Side-chain swaps in a nanobody against a streptococcal bacteriocin immunity protein

The target is a bacteriocin immunity protein from Streptococcus: MVSKLKSELKTELMTVLSDCQVKKTSDLHSLFAKYSATLEEAKSEREVITIAAQLSQSLSIYLMGHRYEAPKSVVDFGVWLSKYPSLKRGQLAPLLMLAQSLAGPL

The starting nanobody, numbered sequentially along its chain, is: QLQLVESGGGLVQAGGSMRLSCAASGFSGNPAIGWHRQAPGKQRELVAKIYGGSTSYDDSVKGRFTISRDNTKNTVYLQMNSLKVEDTAVYYCAARDIEDGWVRTYWGQGTQVTVSS

Folding the sequences together gives this model.
């Protein structure tokens, strides 16, 4: 069945994908749509954790490459992802990188 | 028009004190504001930041510098005590705010701080 993490991540991704500012920003929309599609195919909690870590890294790189400017829904998503307890156990380095991207540069 | 204007820089002897101001105008709320500095030939580095009630400092200035905010004037201050020659740099304030659904980052033009030995 769907894990709690998969369900929560799916809900947060759909919130971002529904944001009109994200829809207007093709590279950003494509980034989130890709991970949403990959999440749909995930069959284990390990796969979900791996997807979340990859997304965290991709988002950190995006923010650094875009002067830390993004739609508010994307920043809020990043904050949620960086603090999610279940992810800390297996994927600390990408979460730390994302948290630093959102808090440290300013 | 959104603006950040730094002031208060100048020449000071080592061991002295100086207070920088960052006046923020046109922002639609209580933006996150930070001070950065750039010494000649070095990369710009974050010195201190304030967001809501939270502050943080670079280790090189902790205990000597204090960031504070006066919300009635939309102004953030950097109190710099026990200044060292190594603190010589152009100091920039930066702010994050929301514009048209986007988180944006704004920079001031900078103010020179020169610490003489």
């Amino acid at each position: 069945m769907v894990s709690k993490l998969k369900s929560e991540l799916k809900t947060e991704l759909m919130t971002v994908l529904s944001d009109c500012q994200v829809k207007k920003t093709s590279d950003l929309h494509s980034l989130f749509a890709k991970y949403s599609a990959t999440l749909e195919e995930a069959k284990s909690e390990r796969e979900v954790i791996t997807i979340a870590a990859q997304l965290s890294q991709s988002l950190s790189i995006y923010l650094m490459g875009h002067r830390y400017e993004a739609p508010k829904s994307v920043v809020d998503f990043g904050v949620w992802l960086s603090k999610y307890p279940s992810l800390k156990r297996g994927q600390l380095a990408p979460l730390l990188m994302l948290a630093q991207s959102l808090a440290g540069p300013l | 028009q959104l603006q950040l204007v730094e002031s208060g820089g100048g020449l000071v002897q080592a061991g002295g004190s100086m207070r920088l101001s960052c006046a923020a105008s046109g922002f639609s709320g209580n933006p996150a504001i930070g001070w950065h500095r750039q010494a000649p030939g070095k990369q710009r580095e974050l010195v201190a930041k304030i967001y809501g009630g939270s502050t943080s400092y670079d280790d090189s200035v902790k205990g000597r510098f204090t960031i504070s905010r006066d919300n009635t004037k939309n102004t953030v201050y950097l109190q710099m005590n026990s200044l060292k020659v190594e603190d010589t740099a152009v100091y920039y304030c930066a702010a994050r705010d929301i514009e048209d659904g986007w988180v944006r980052t704004y920079w001031g033009q900078g103010t020179q701080v020169t610490v003489s030995s």

Every structure and every verdict on binding here is a prediction from a modelled interface, not a measurement.

The first mutant combines A32R in CDR1 with T105N in CDR3, and it ranks higher than the starting design. Ala32 only grazes the target's Leu106, whereas the longer arginine rests against it. Asn105 keeps the threonine's main-chain hydrogen bond to target Glu69, and its amide adds one to the backbone of target Arg67. Meanwhile, binder Arg96 loses its bond to the backbone of target Tyr68. Either swap could account for the gain, and both enter the baseline, the best design so far, on which the next mutant is built.

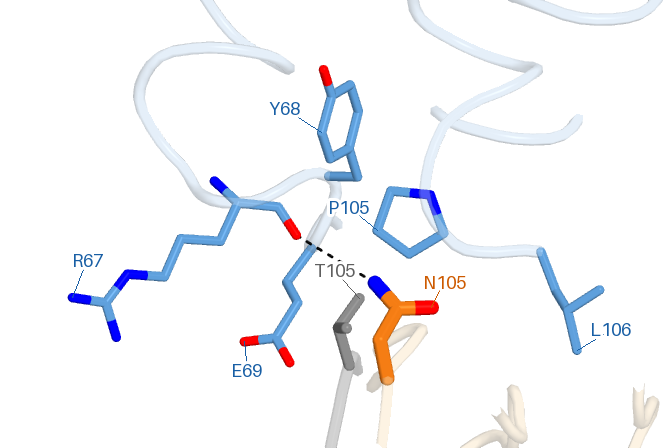
T105N is shown beside target Arg67, Glu69 and Leu106, with the old side chain in gray, the new one in orange and target residues in blue. Each close-up shows one of several predicted models, with close polar atoms joined by dashes; the description keeps to bonds found in a majority of the models.

With W102P and V103I together in CDR3, computed binding goes down sharply. In the baseline, Trp102 hydrogen-bonds to target Gln21 and lies against Gln21, Glu69, Ala70 and Pro71. The binder's Val103 pairs its backbone with that of target Ala70 and touches Lys72 and Val75. The mutant cannot be placed reliably, so its contacts are unknown. Proline removes the large ring and constrains the backbone, a plausible cause, but the isoleucine may contribute too.

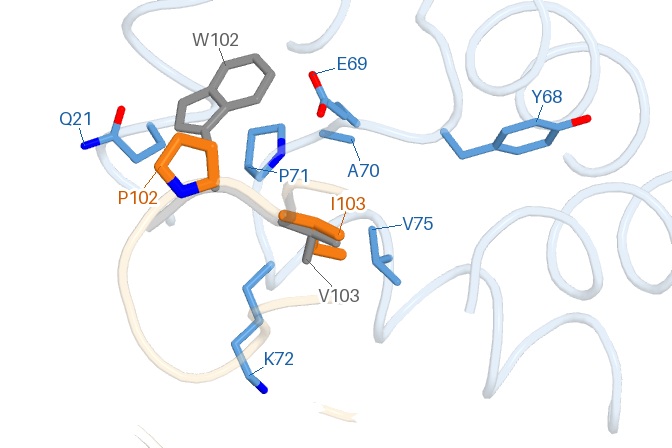
W102P and V103I are overlaid on the baseline's pose, near target Gln21, Ala70, Pro71, Lys72 and Val75.

The CDR3 swap R96K leaves the ranking about where it was. In this baseline, Arg96 leans on target Leu106, while the lysine settles against target Leu102 and Ala103. Both side chains are long, flexible and positively charged, and one set of nonpolar contacts seems to substitute for the other. The baseline keeps arginine.

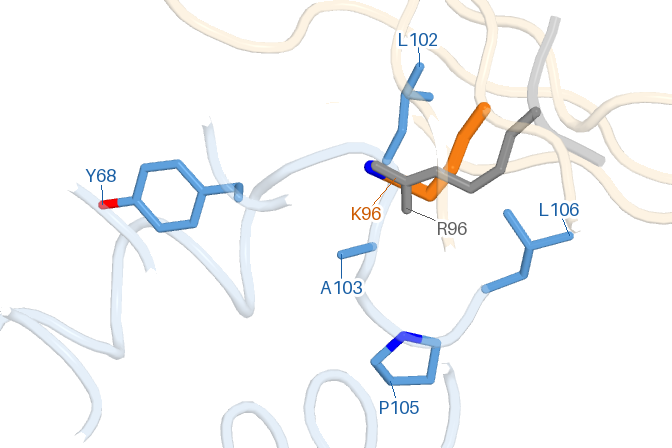
R96K appears among target Tyr68, Leu102, Ala103 and Leu106.

W102I, made alone, is predicted to weaken binding. Isoleucine still reaches the target's Gln21, Ala70 and Pro71, but it gives up the contact with Glu69 and has no side-chain donor for the hydrogen bond to Gln21. Hydrophobicity alone apparently cannot replace tryptophan's broad ring and its NH group, and Trp102 stays.

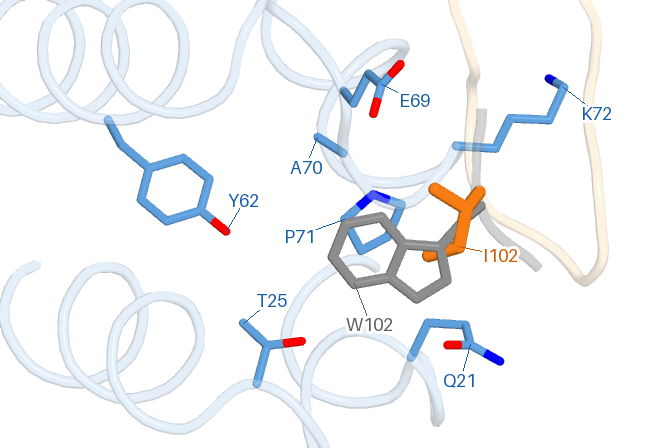
W102I is shown with target Gln21, Glu69, Ala70 and Pro71.

I98V shortens a CDR3 side chain by one carbon, and the modelled interface improves. Valine sits against target Lys72 just as isoleucine does, so the local contact does not explain the gain. Elsewhere, binder Arg96 regains its hydrogen bond to the backbone of target Tyr68 and nestles against that residue, while binder Arg32 leaves target Leu106. The smaller side chain may let the loop seat itself more favorably. Val98 joins the baseline.

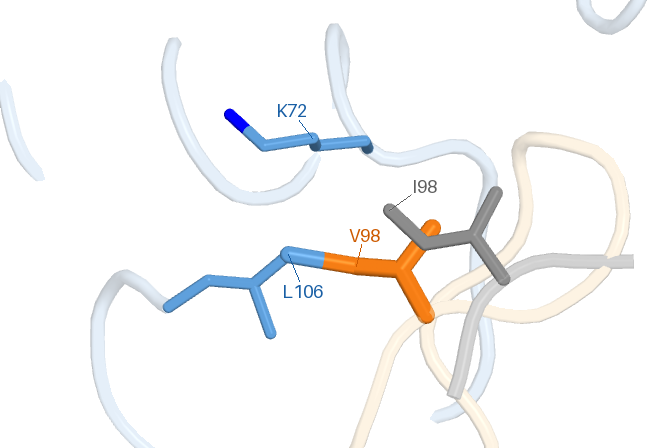
I98V is drawn next to target Lys72 and Leu106.

Pairing K49N in CDR2 with R96V gives a mutant that ranks far lower. Asn49 preserves the lysine's hydrogen bond to the backbone of target Gln100. Arg96 bonds to the backbone of target Tyr68 and touches Tyr68, Leu102 and Ala103, whereas the short valine meets only Ser101 and Leu102. The nanobody shifts, bringing its Arg32, His36 and Leu46 to target Leu102, Met97 and Gln100, respectively, without making up the loss. The contacts cast suspicion on the missing arginine, although this pair cannot separate the two swaps.

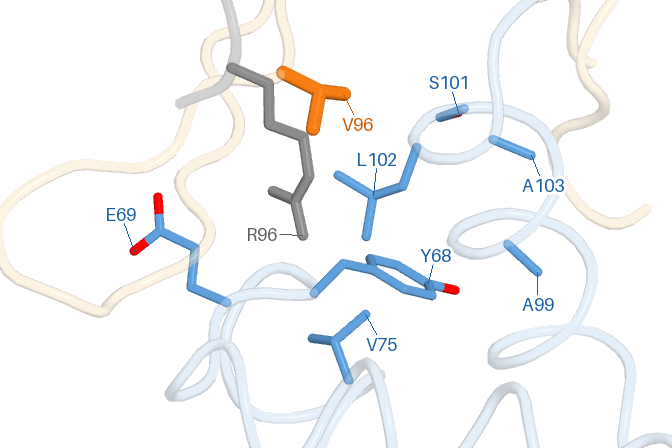
R96V is seen with target Tyr68, Ser101, Leu102 and Ala103.

When W102I is made in the baseline that carries Val98, computed binding drops steeply. Here the tryptophan also reaches target Thr25. Isoleucine retains the target's Gln21, Ala70 and Pro71 as neighbors but loses Thr25, Glu69 and the hydrogen bond to Gln21. Binder Arg96 also lets go of target Tyr68, though binder Lys49 picks up target Leu106. The same swap probably costs more now because this baseline has more to lose.

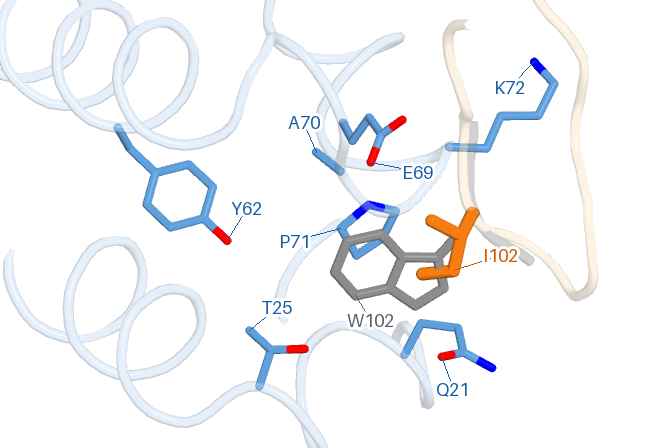
W102I is pictured against target Gln21, Thr25, Glu69, Ala70 and Pro71.

The mutant carrying Y51V in CDR2 and W102M ranks lower. Neither tyrosine nor valine at binder position 51 makes a lasting contact with the target. Methionine behaves much like isoleucine, covering target Gln21, Ala70 and Pro71 while missing Thr25, Glu69 and the hydrogen bond. Binder Arg96 comes away from target Tyr68 and Ala103, and binder His36 gains a contact with target Pro105. Loss of the tryptophan is the likelier cause, but an indirect effect of Y51V remains possible.

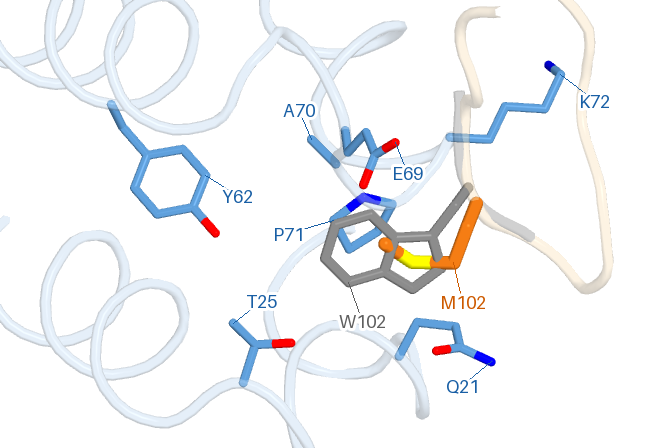
W102M is displayed among target Gln21, Thr25, Glu69, Ala70 and Pro71.

N105L is predicted to weaken binding greatly. Asn105 hydrogen-bonds to the backbone of target Arg67 and, through its own main chain, to target Glu69. Leucine makes neither bond and lies against target Leu102 instead, and binder Arg96 again loses target Tyr68. Since leucine is roughly similar in shape but lacks the amide, the result suggests that this part of the target loop needs a polar partner.

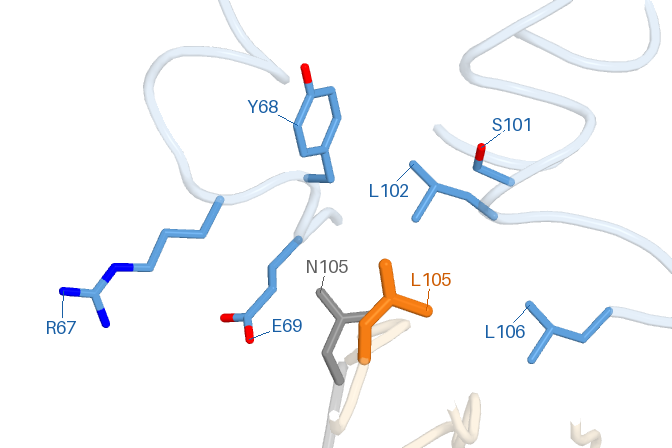
N105L is shown alongside target Arg67, Tyr68, Glu69 and Leu102.

With K49T in CDR2 and R104Y in CDR3, the modelled interface deteriorates. Thr49 trades the lysine's hydrogen bond to the backbone of target Gln100 for a contact with target Pro105. Tyr104 still lies along target Glu69, but a neutral ring cannot reproduce the arginine's salt bridge. Binder Arg96 leaves target Tyr68 and Ala103 for Leu106, which binder His36 now touches too. Each swap removes a positive charge and a polar interaction, so either could be responsible.

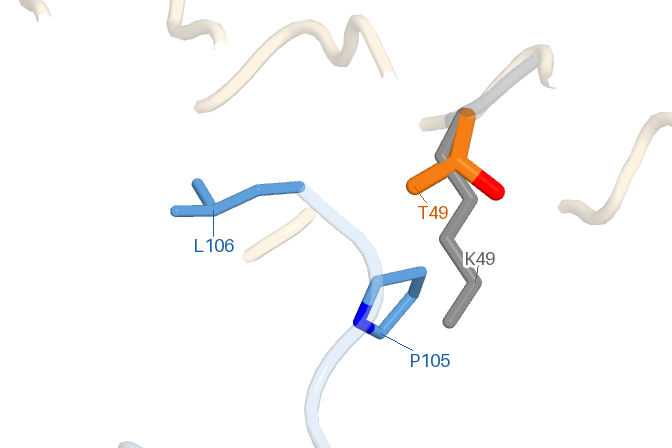
K49T is drawn near target Pro105 and Leu106, with the baseline nanobody superimposed on the mutant's pose.

R96G on its own ranks far below the baseline. Glycine has no side chain to replace the arginine's hydrogen bond to the backbone of target Tyr68 or its contacts with Tyr68, Leu102 and Ala103, and the position ceases to engage the target consistently. This single swap shows that the residue matters in its own right. The extra flexibility of glycine may also loosen CDR3.

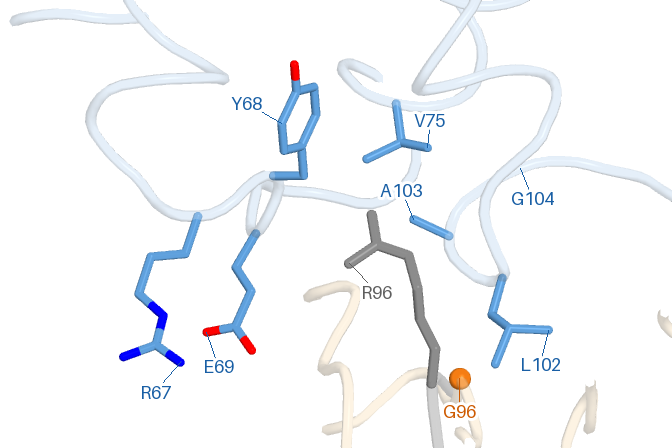
R96G is viewed with target Tyr68, Leu102 and Ala103.

R96Y puts an aromatic ring at the same position, and computed binding falls a long way. Of the arginine's partners on the target, tyrosine keeps only Leu102. The nanobody moves, and its Arg104 no longer lies snugly against target Glu69. Bulk seems insufficient here. Given that lysine is tolerated in an earlier baseline, the site probably favors a long, flexible, positively charged side chain.

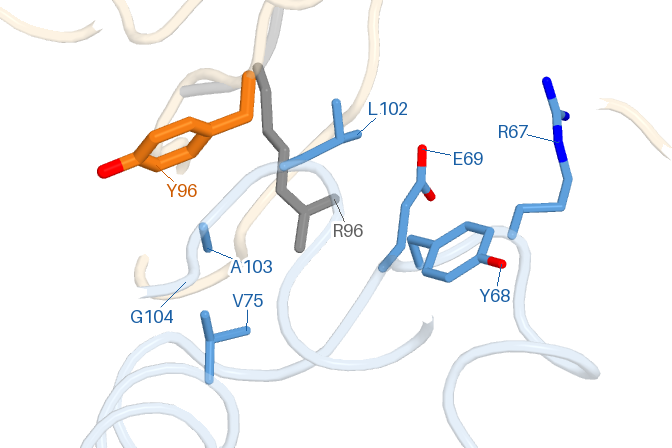
R96Y appears beside target Tyr68, Glu69, Leu102 and Ala103.

Combining D100H and W102T in CDR3 makes the modelled interface deteriorate severely. In the baseline, both binder positions hydrogen-bond to target Gln21, Asp100 through its main chain and Trp102 through its ring. No trustworthy arrangement of the mutant complex emerges. Threonine is presumably too small to cover the tryptophan's patch, in line with the other replacements there, but the histidine's share of the damage is unknown.

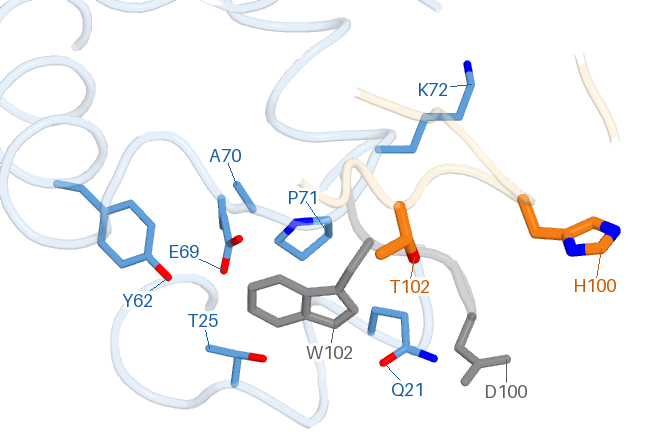
D100H and W102T are placed on the baseline's pose, near target Gln21, Thr25, Pro71 and Lys72.

E99D, which shortens an acidic CDR3 side chain, is predicted to strengthen binding. Neither glutamate nor aspartate stays in touch with the target, and the only contact change is that binder Arg96 parts from target Ala103. The contacts therefore do not explain the gain, though an effect on the loop's own shape is conceivable. Asp99 is carried into the baseline.

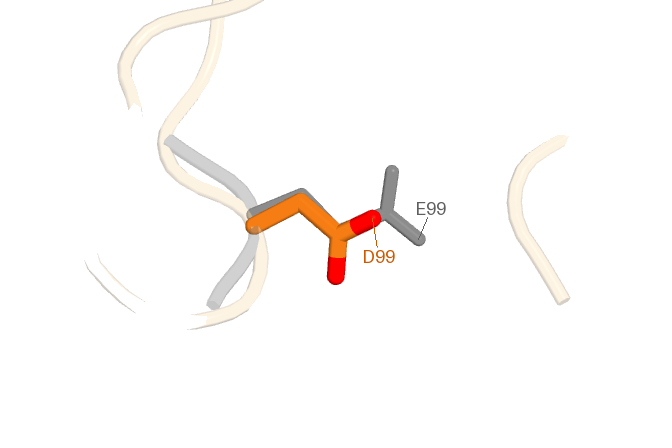
E99D is shown with no target residue near enough to be drawn.

K49Q together with W102M ranks much lower than this baseline. Binder position 49 contributes little direct contact either way, with lysine brushing target Leu106 and glutamine brushing Ala103. Methionine once more forfeits the target's Thr25 and Glu69 and the bond to Gln21. Binder Arg96 loses target Tyr68, and binder Arg104 its close fit against Glu69. Binder His36 gains a hydrogen bond and a nonpolar contact with target Leu106, evidently too little to compensate. The pattern points to the tryptophan without clearing K49Q.

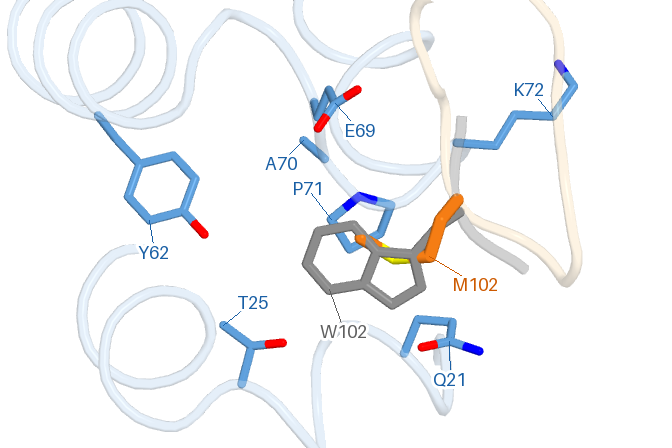
W102M is seen next to target Gln21, Thr25, Glu69, Ala70 and Pro71.

N105T restores the starting threonine, and computed binding goes down sharply. The main-chain bond to target Glu69 survives, but the bond to the backbone of Arg67 disappears, and the side chain touches target Leu106 in place of Pro105. Binder Trp102 slips off target Thr25 and binder Arg104 fits less closely against Glu69, although binder Arg96 gains target Leu102 and Ala103. This swap isolates the value of Asn105 in this baseline. Threonine and leucine both miss Arg67, which suggests that the amide's reach matters as well as its polarity.

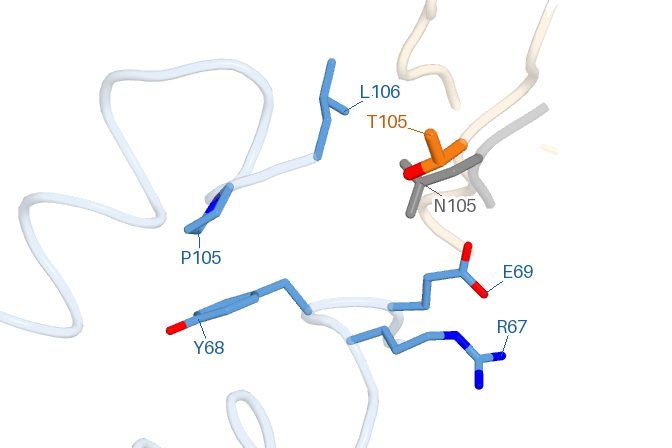
N105T is pictured with target Arg67, Glu69, Pro105 and Leu106.

The best design of the series carries A32R, I98V, E99D and T105N. It ranks far higher than the start, and its interface is predicted with confidence. Its sequence is: QLQLVESGGGLVQAGGSMRLSCAASGFSGNPRIGWHRQAPGKQRELVAKIYGGSTSYDDSVKGRFTISRDNTKNTVYLQMNSLKVEDTAVYYCAARDVDDGWVRNYWGQGTQVTVSS

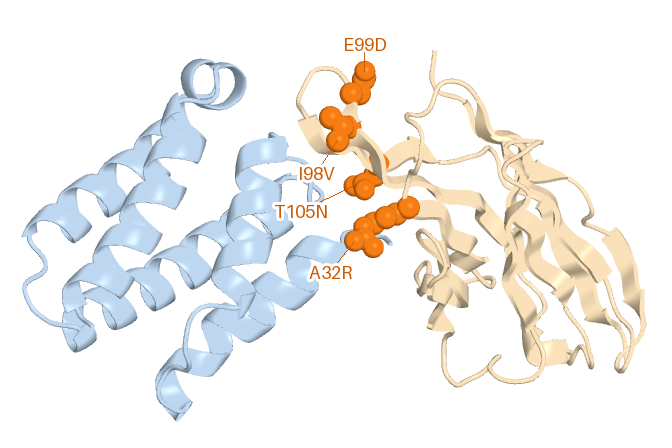
The whole final complex is shown with the target in pale blue, the nanobody in pale orange and the side chains that differ from the start as orange spheres.

Against this target, the predictions favor a CDR3 that runs along the stretch from target Arg67 to Lys72 and hydrogen-bonds to its backbone. Three binder side chains stand out. Position 102 is best served by tryptophan, whose ring spans target Gln21, Thr25 and Glu69 to Pro71 while bonding to Gln21. Position 105 favors asparagine, whose amide reaches the backbone of target Arg67. Position 96 favors a long, positively charged residue, with arginine linking the backbones of target Tyr68 and Leu102 in the final model.

Around these, binder Gly101 and Val103 pair their main chains with target Lys72 and Ala70, and the framework's His36 and Trp107 hold target Pro105. Binder Arg104 forms a salt bridge with target Glu69 that looks worth keeping, though neither it nor Arg32 is tested alone. The predictions also prefer the shorter valine at binder position 98 and aspartate at 99, for reasons their own contacts leave open. They disfavor smaller side chains at 102, glycine or a rigid ring at 96, and leucine or threonine at 105. New nonpolar contacts with the target's C-terminal tail repeatedly fail to make up for hydrogen bonds lost at its Gln21, Arg67 and Tyr68.